The target was the murein DD-endopeptidase MepS/murein LD-carboxypeptidase from Flavobacteriales.

Target sequence: MKMRVLNKKIKVKQLSLVLVASLFLVSCGSTKNVSSRKNTGTKTVAKSENLRILESNFDGRVSKSMSDILKDAEKYIGTPYKFGGNTSSGFDCSGFTVKVFQENDYQLPRRSLDQAATGKKIDIKEVKPGDLLFFATAGGSRVSHVGIVHDIGSNGEIKFIHASTSKGVMISSLNDKYWNKAYLHAQRVL

Starting minibinder sequence: DKLYKIYIYSQKIQIYKEKLRIIDILMEQNKGNKKIEEELDYEQYYSDHKIQYYKELIYDLLE

The predicted pose of the binder on its target:
């Protein structure tokens, strides 16, 4: 327990928040969004009209080291998500990248936020298989998720392998509305 | 049923978003205290996970 002391302090505030959140989320959130509903209402319309072009021009060969990394990553497809996990019994997003890169003799920091400062920042158009993609999935611009570029389609579509919180290790696309909106930047560590 | 689940998951998200706001305040107030920073860092990490989880559940319901 390191969490017990902090949880104690936060529990008092959580009781207040539960009362306020239940009222504001249903009533005030809907009221504030009514005037902007025609422009940004549900994610469905705004996302489909405002999907960013996140495509790569990469057409080269994948190096042996990157091919080995991607083969190791593929072994874990279907592994469930586990908060704090970094083994084949369950991964969180950055625990998955740590495990895969460690199997190929490269040590990454444990958290996605620290991984996002590792290596060289790569323009989305220059992204290649094995590069890391970073996302803000908890709001704002703070890195909270990471994936490994898996393949680049002939049309430039970028697919990545990652530990999804709801579905475990899987391959997703940057053309998916959820991931497209959450994308922040890419890093090359090898 | 679908709308009710979206409502519940949205409430969960807002609880953890407020927790993250409190964590940000506490991190500024305790800058330089490594023990407290580690505890706050872990709670931020956990709260990010919960928010992402409920967001993914809502996204899957809207598919």
């Amino acid at each position: 327990m390191k969490m017990r002391v902090l949880n104690k302090k936060i529990k008092v505030k959580q009781l207040s928040l539960v009362l306020v959140a239940s009222l504001f989320l249903v009533s005030c959130g809907s009221t504030k969004n009514v005037s902007s509903r025609k422009n940004t209402g549900t994610k469905t319309v705004a996302k489909s009209e405002n999907l960013r072009i996140l495509e790569s021009n990469f057409d080269g060969r994948v190096s042996k080291s990157m091919s080995d990394i991607l083969k190791d990553a593929e072994k874990y497809i279907g592994t469930p998500y586990k908060f704090g996990g970094n083994t084949s019994s369950g991964f969180d997003c950055s625990g998955f990248t740590v495990k895969v890169f460690q199997e190929n003799d490269y040590q990454l920091p444990r958290r996605s936020l620290d991984q996002a400062a590792t290596g060289k920042k790569i323009d989305i158009k220059e992204v290649k298989p094995g590069d890391l993609l970073f996302f803000a999935t908890a709001g704002g611009s703070r890195v909270s998720h990471v994936g490994i570029v898996h393949d680049i389609g002939s049309n430039g579509e970028i697919k990545f392998i990652h530990a999804s919180t709801s579905k475990g290790v899987m391959i997703s696309s940057l053309n998916d509305k959820y991931w497209n909106k959450a994308y922040l930047h890419a890093q090359r560590v090898l | 049923d679908k709308l009710y689940k979206i409502y519940i998951y949205s409430q969960k998200i807002q609880i953890y978003k407020e927790k993250l706001r409190i964590i940000d305040i506490l991190m500024e107030q305790n800058k330089g205290n490594k023990k407290i920073e580690e505890e706050l860092d872990y709670e931020q990490y956990y709260s990010d996970h919960k928010i992402q989880y409920y967001k993914e559940l809502i996204y899957d319901l809207l598919e």

All structures and binding outcomes here came from computation, not experiment.

The first variant combined the binder swaps K17N, I22R and Q52M, and its predicted outcome was a loss against the baseline, the best design so far. Gln52 had hydrogen-bonded to the target's Thr137 and His145. Methionine lay against both but made neither bond, a likely cost, since binder positions 17 and 22 made little or no contact. The starting design remained the baseline.

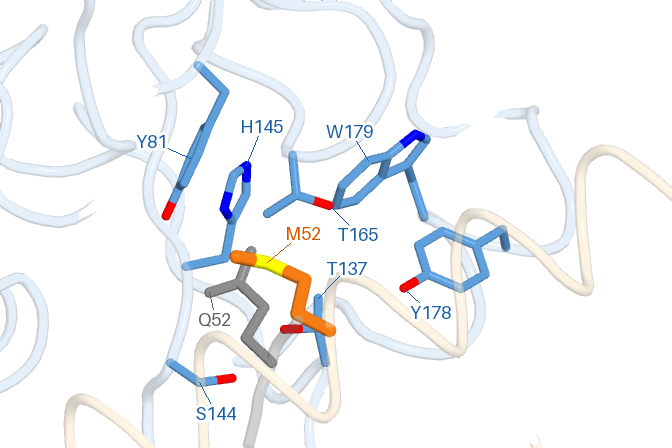
Q52M is shown with the old side chain gray, the new one orange and target residues, including Thr137, His145 and Thr165, blue. Here and below, any dashes link polar atoms that lie close in one sampled model; the text follows the consensus of the predictions, so the two can differ.

Carrying D60E, the binder was about unchanged in predicted binding. Asp60 had formed a salt bridge with the target's Lys167. The longer glutamate instead rested against that lysine and hydrogen-bonded to neighboring Ser166, apparently an even trade. The swap was not kept.

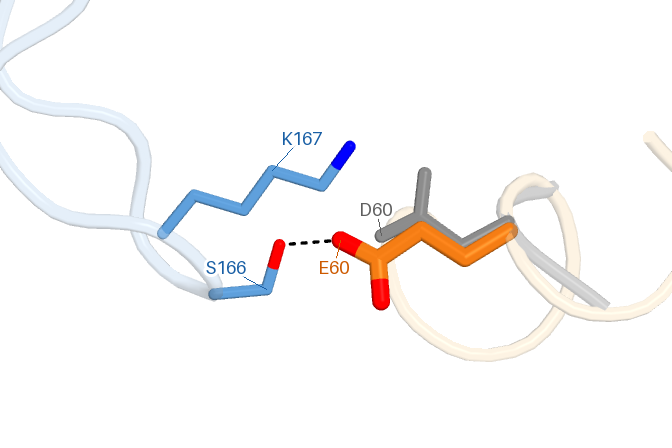
D60E is overlaid beside target Ser166 and Lys167.

The modelled interaction of the K55F variant gained strength over the baseline. Lys55 had hydrogen-bonded to the backbone of target Thr137 and leaned on target Tyr178. Phenylalanine kept only the tyrosine contact, which an aromatic ring may suit better. As the binder shifted, its Tyr53 gained a backbone hydrogen bond to target Thr165, while its Tyr59 left target Asp176. K55F was carried forward.

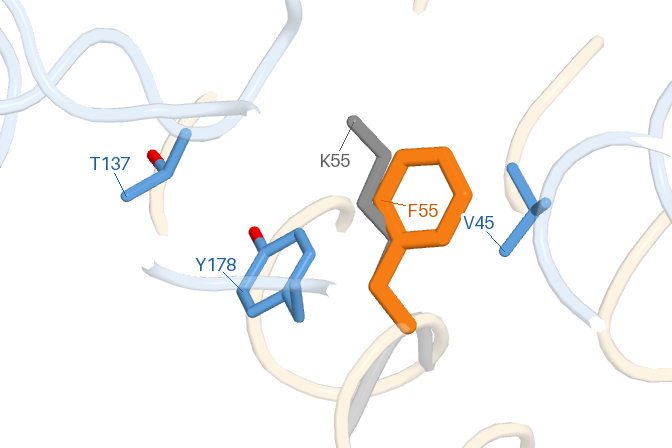
K55F is overlaid near target Thr137 and Tyr178.

With D24R, D48E and Y59F, predicted affinity increased, and the binder adopted a different pose. Glu48 preserved the salt bridge to the target's Arg142 and, being longer, also nestled against that arginine and target Ala138. Phe59 met target Lys177 and Tyr178 as tyrosine had, while binder position 24 made no lasting contact. No single swap could be credited, and all three entered the baseline.

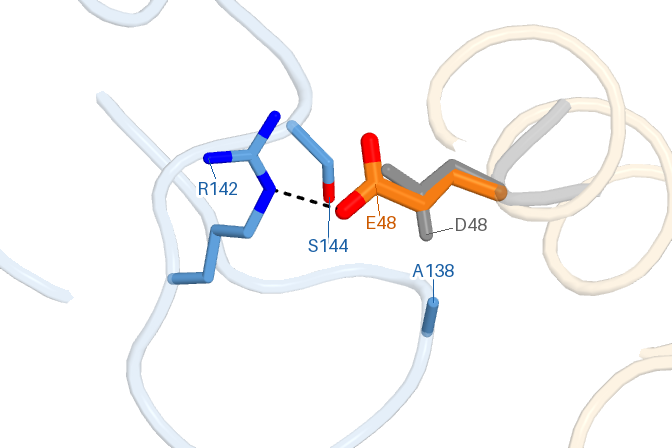
D48E is overlaid among target Ala138, Arg142 and Ser144.

The computed outcome for Y46E was a large loss against the baseline. Both side chains touched the target's Phe83, but a charged carboxylate was probably a poor substitute for an aromatic ring on that nonpolar surface. Contacts around target Arg142 also rearranged as the binder moved. Tyr46 stayed.

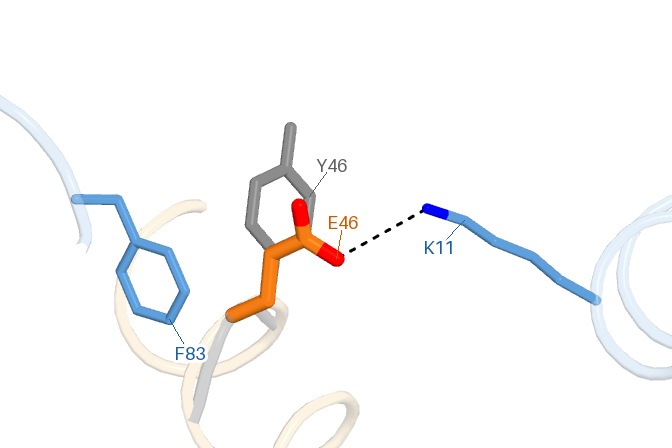
Y46E is overlaid near target Lys11 and Phe83.

Carrying Q11E, I51P and Q52G, the binder was severely impaired in predicted binding and could not be placed reliably. In the baseline, Gln11 had made no regular contact, Ile51 had covered target Ala138, and Gln52 had bonded to target Thr137 and His145. Adjacent proline and glycine would remove those side chains and probably destabilize the binder's second helix. The variant was dropped.

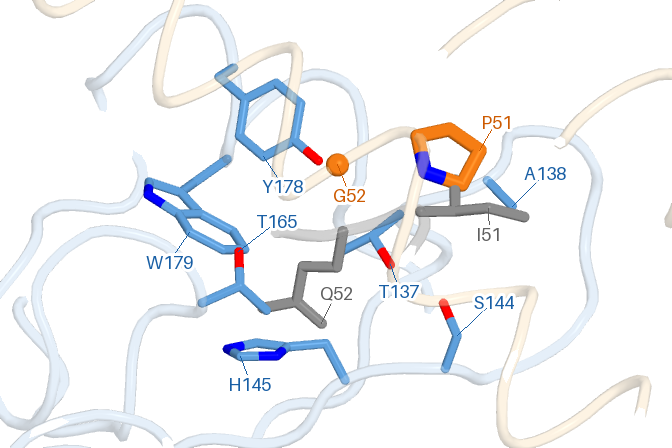
Q52G and I51P appear with target residues including Thr137, Ala138 and His145.

The modelled interaction of the K19H, I22W and I51R variant lost much of the baseline's strength, and its pose was uncertain. The binder's Lys19 and Ile22 had only grazed the target. Replacing its Ile51 with a long, charged arginine beside the target's small, nonpolar Ala138 was one plausible cause, though not an isolated one. None of the swaps was kept.

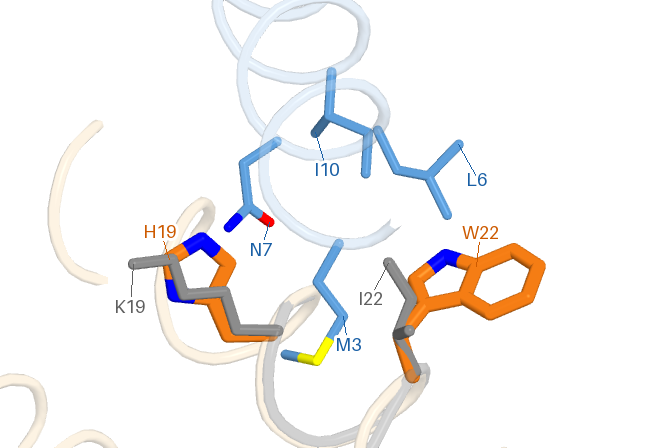
I22W and K19H are laid onto the earlier pose near target Asn7 and Ile10.

Predicted affinity fell sharply with K17R, Y45D and F59M, and no dependable pose emerged. Tyr45 had lain against the target's Phe83 and Arg111, hydrogen-bonding to the latter, and Phe59 had met target Lys177 and Tyr178. Losing both rings may have mattered more than changing the binder's peripheral Lys17. The baseline stood.

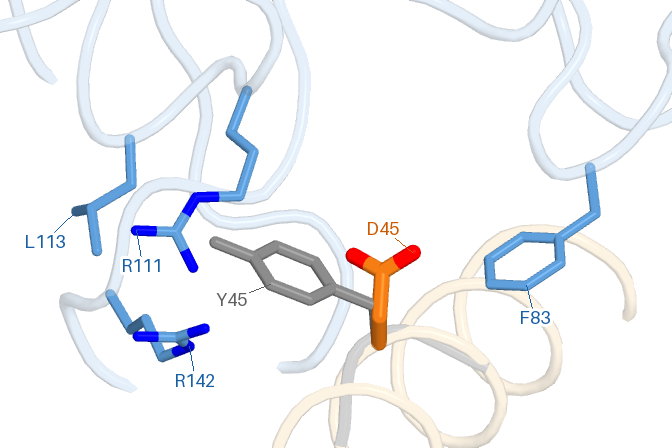
Y45D is laid onto the earlier pose near target Phe83 and Arg111.

For E18Q, E39K and Y45R, the predicted outcome was a gain over the baseline. Arg45 still lay along the target's Phe83, but lost the hydrogen bond to target Arg111 and brought a like charge close to it, so these contacts did not explain the result. The binder's Gln18 and Lys39 had no consistent partners. The benefit may have come from a shift that brought binder Lys17 to target Ser27 and binder Phe55 to target Leu23. All three swaps were adopted.

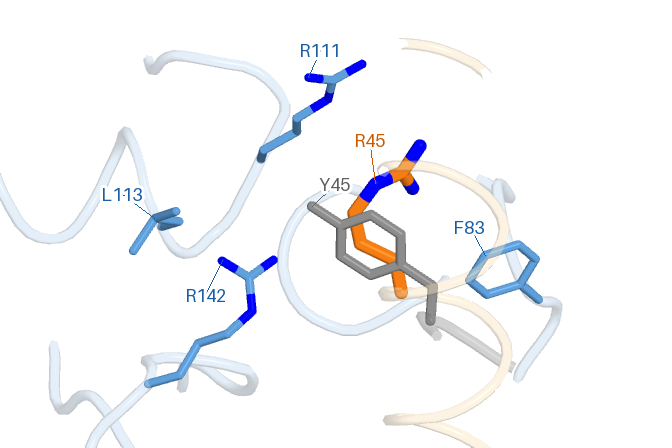
Y45R appears with target Phe83, Arg111, Leu113 and Arg142.

With I13Y, the binder was expected to bind far more weakly than the baseline. Ile13, on the first helix, had fitted against the target's Leu23. The bulkier tyrosine lost that contact and merely brushed target Ser27, from which binder Lys17 came away. The site appeared to prefer a compact nonpolar side chain, and Ile13 was retained.

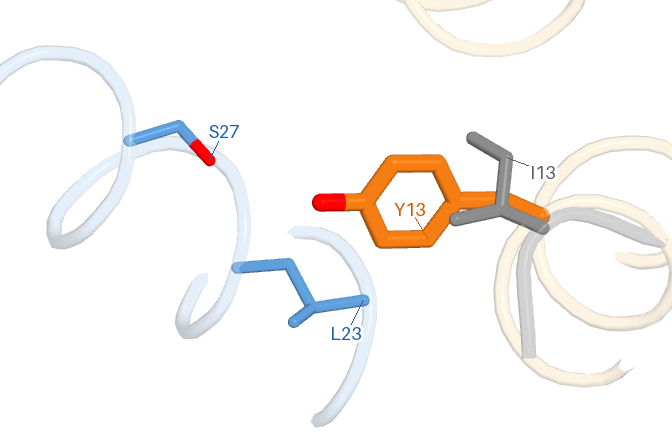
I13Y is overlaid beside target Leu23 and Ser27.

The computed interaction of the H49N, I58M and F59E variant weakened greatly. Asn49 kept histidine's contacts with target Tyr81 and Phe83 and added a hydrogen bond, while binder position 58 had been marginal. Phe59, however, had reached the target's Val20, Phe24, Lys177 and Tyr178, and glutamate only skimmed the last. A charge in this largely nonpolar patch was the likeliest cause, and the variant was discarded.

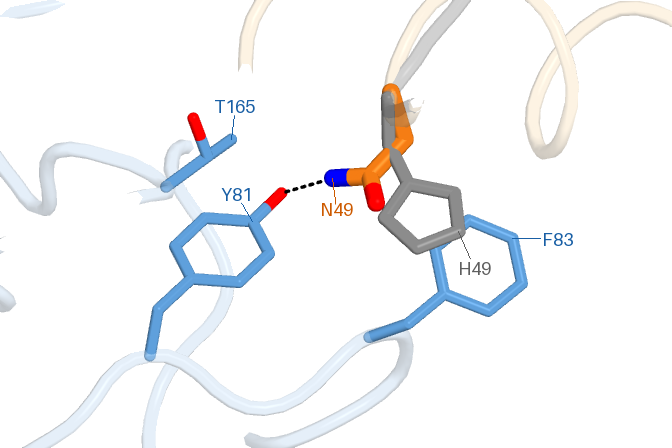
H49N is overlaid among target Tyr81, Phe83 and Thr165.

The E56Q variant's predicted affinity decreased steeply. Glu56 had hydrogen-bonded to the target's Ser164, Thr165 and Ser166, including the backbone of the latter two. Glutamine, though nearly the same size, made none of these bonds. The loop seemed to need a carboxylate, which accepts hydrogen bonds at both oxygens, and Glu56 stayed.

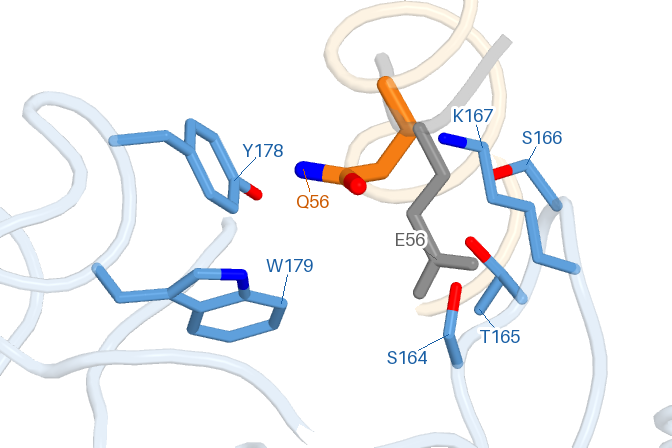
E56Q appears with target residues including Ser164, Thr165 and Ser166.

The modelled outcome for I6V, E48L and F55M was a loss against the baseline. Leu48 remained against the target's Arg142 but could not form the salt bridge. Met55 kept target Tyr178 while giving up the ring's contacts with target Leu23 and Phe24. Either change could have been costly, whereas binder position 6 touched only lightly before and after. Nothing was carried forward.

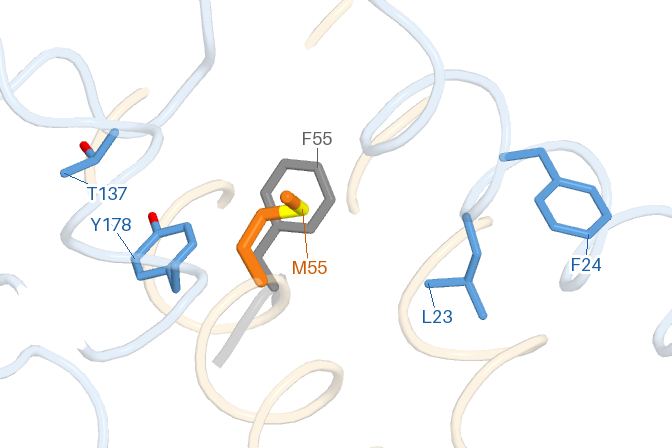
F55M appears with target Leu23, Phe24, Thr137 and Tyr178.

Carrying L3K, F55W and L57A, the binder was impaired in predicted binding. Lys3 lost leucine's contact with target Ser16, and Ala57 lost a faint one with target Ser166. Trp55 held the target's Leu23 and Tyr178 but not its Phe24, suggesting that a larger ring fitted less well, although the swaps were not tested separately. The baseline was unchanged.

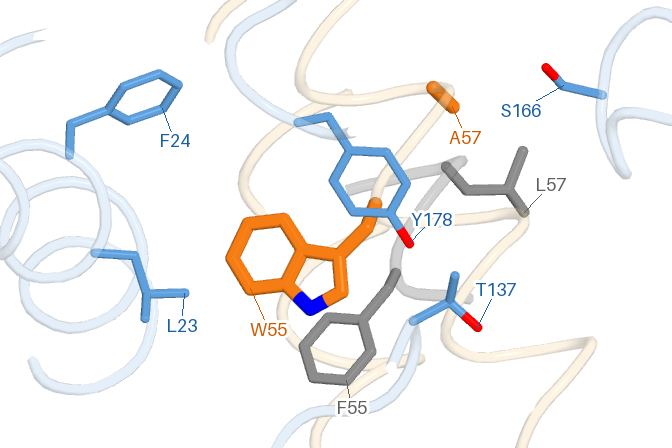
F55W and L57A appear with target residues including Leu23, Phe24, Ser166 and Tyr178.

The D41Q, Y46W and I51M variant's modelled interaction was far weaker than the baseline's, with no trustworthy pose to inspect. Neutralizing Asp41 removed the charge that had paired with target Arg111. The other swaps reshaped side chains that had rested on target Phe83 and Ala138. Any of these might have contributed, and all were set aside.

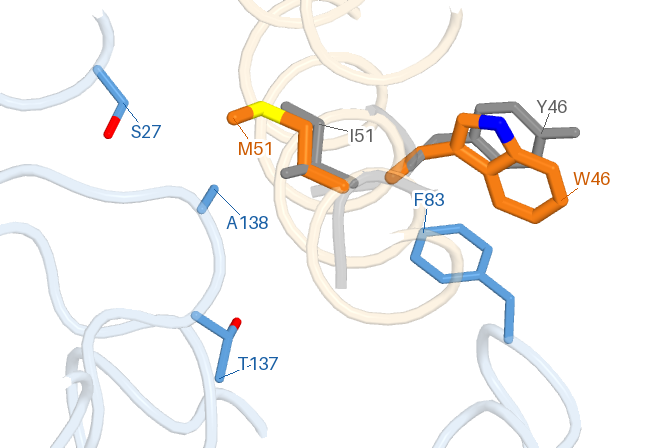
Y46W and I51M are laid onto the earlier pose near target Phe83 and Ala138.

The F59Y variant's predicted affinity was roughly maintained. Tyrosine kept the contacts with target Lys177 and Tyr178 but not those with target Val20 and Phe24, suggesting that a ring against the first pair mattered more. Phe59 remained in the baseline.

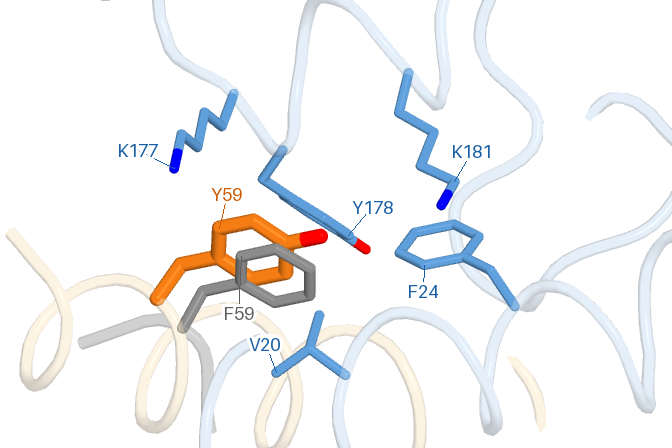
F59Y appears with target residues including Val20, Phe24, Lys177 and Tyr178.

For L3Q, Q44S and E56F, the predicted outcome was a large loss, and the binder's placement became doubtful. Leu3 had touched target Ser16, and Gln44 had hydrogen-bonded to target Arg142. Phenylalanine could not reproduce Glu56's bonds to the target's Ser164–Ser166 loop, probably a major cost given the E56Q result. The variant was rejected.

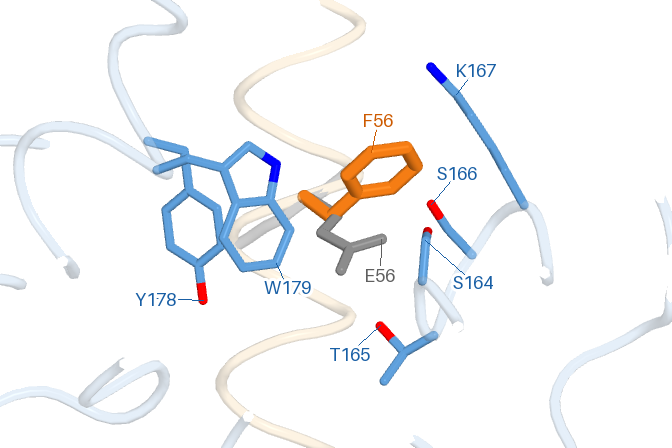
E56F is laid onto the earlier pose beside target Ser164, Thr165 and Ser166.

The best design overall carried E18Q, D24R, E39K, Y45R, D48E, K55F and Y59F. It was predicted to bind far better than the starting design, through a confidently modelled interface.

Final sequence: DKLYKIYIYSQKIQIYKQKLRIIRILMEQNKGNKKIEEKLDYEQRYSEHKIQYYFELIFDLLE

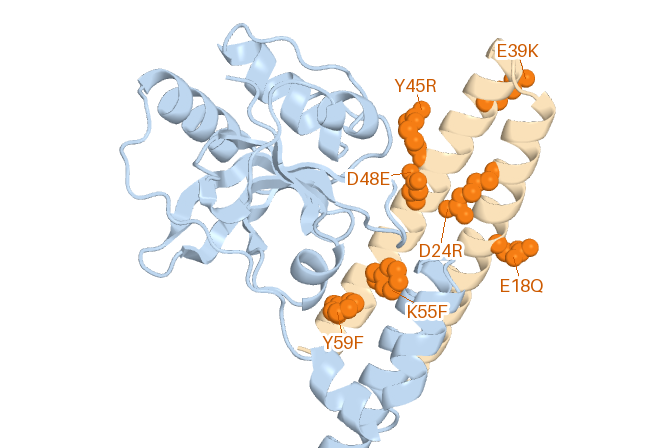
The final complex is shown with the target pale blue, the binder pale orange and side chains that differ from the start as orange spheres.

Against this target, the predictions favored a binder whose second helix carried most of the interface. Its clearest polar requirement was glutamate at 56, facing the target's Ser164–Ser166 loop. Combined swaps gave less direct support to glutamine at 52 for target Thr137 and His145, and to acidic side chains at 41 and 48 for target Arg111 and Arg142, respectively.

Around these polar contacts, the predictions favored nonpolar surfaces of suitable size: tyrosine at 46 against target Phe83, phenylalanine at 55 and either phenylalanine or tyrosine at 59 around target Tyr178, isoleucine at 13 against target Leu23, and probably isoleucine at 51 over target Ala138. Binder position 45 accepted tyrosine or arginine, and position 60 accepted either acidic residue. The predictions argued against removing the carboxylate at 56, placing one at 46 or putting a bulky ring at 13. Less certainly, they also disfavored acids at 45 or 59 and helix-breaking residues at 51 and 52.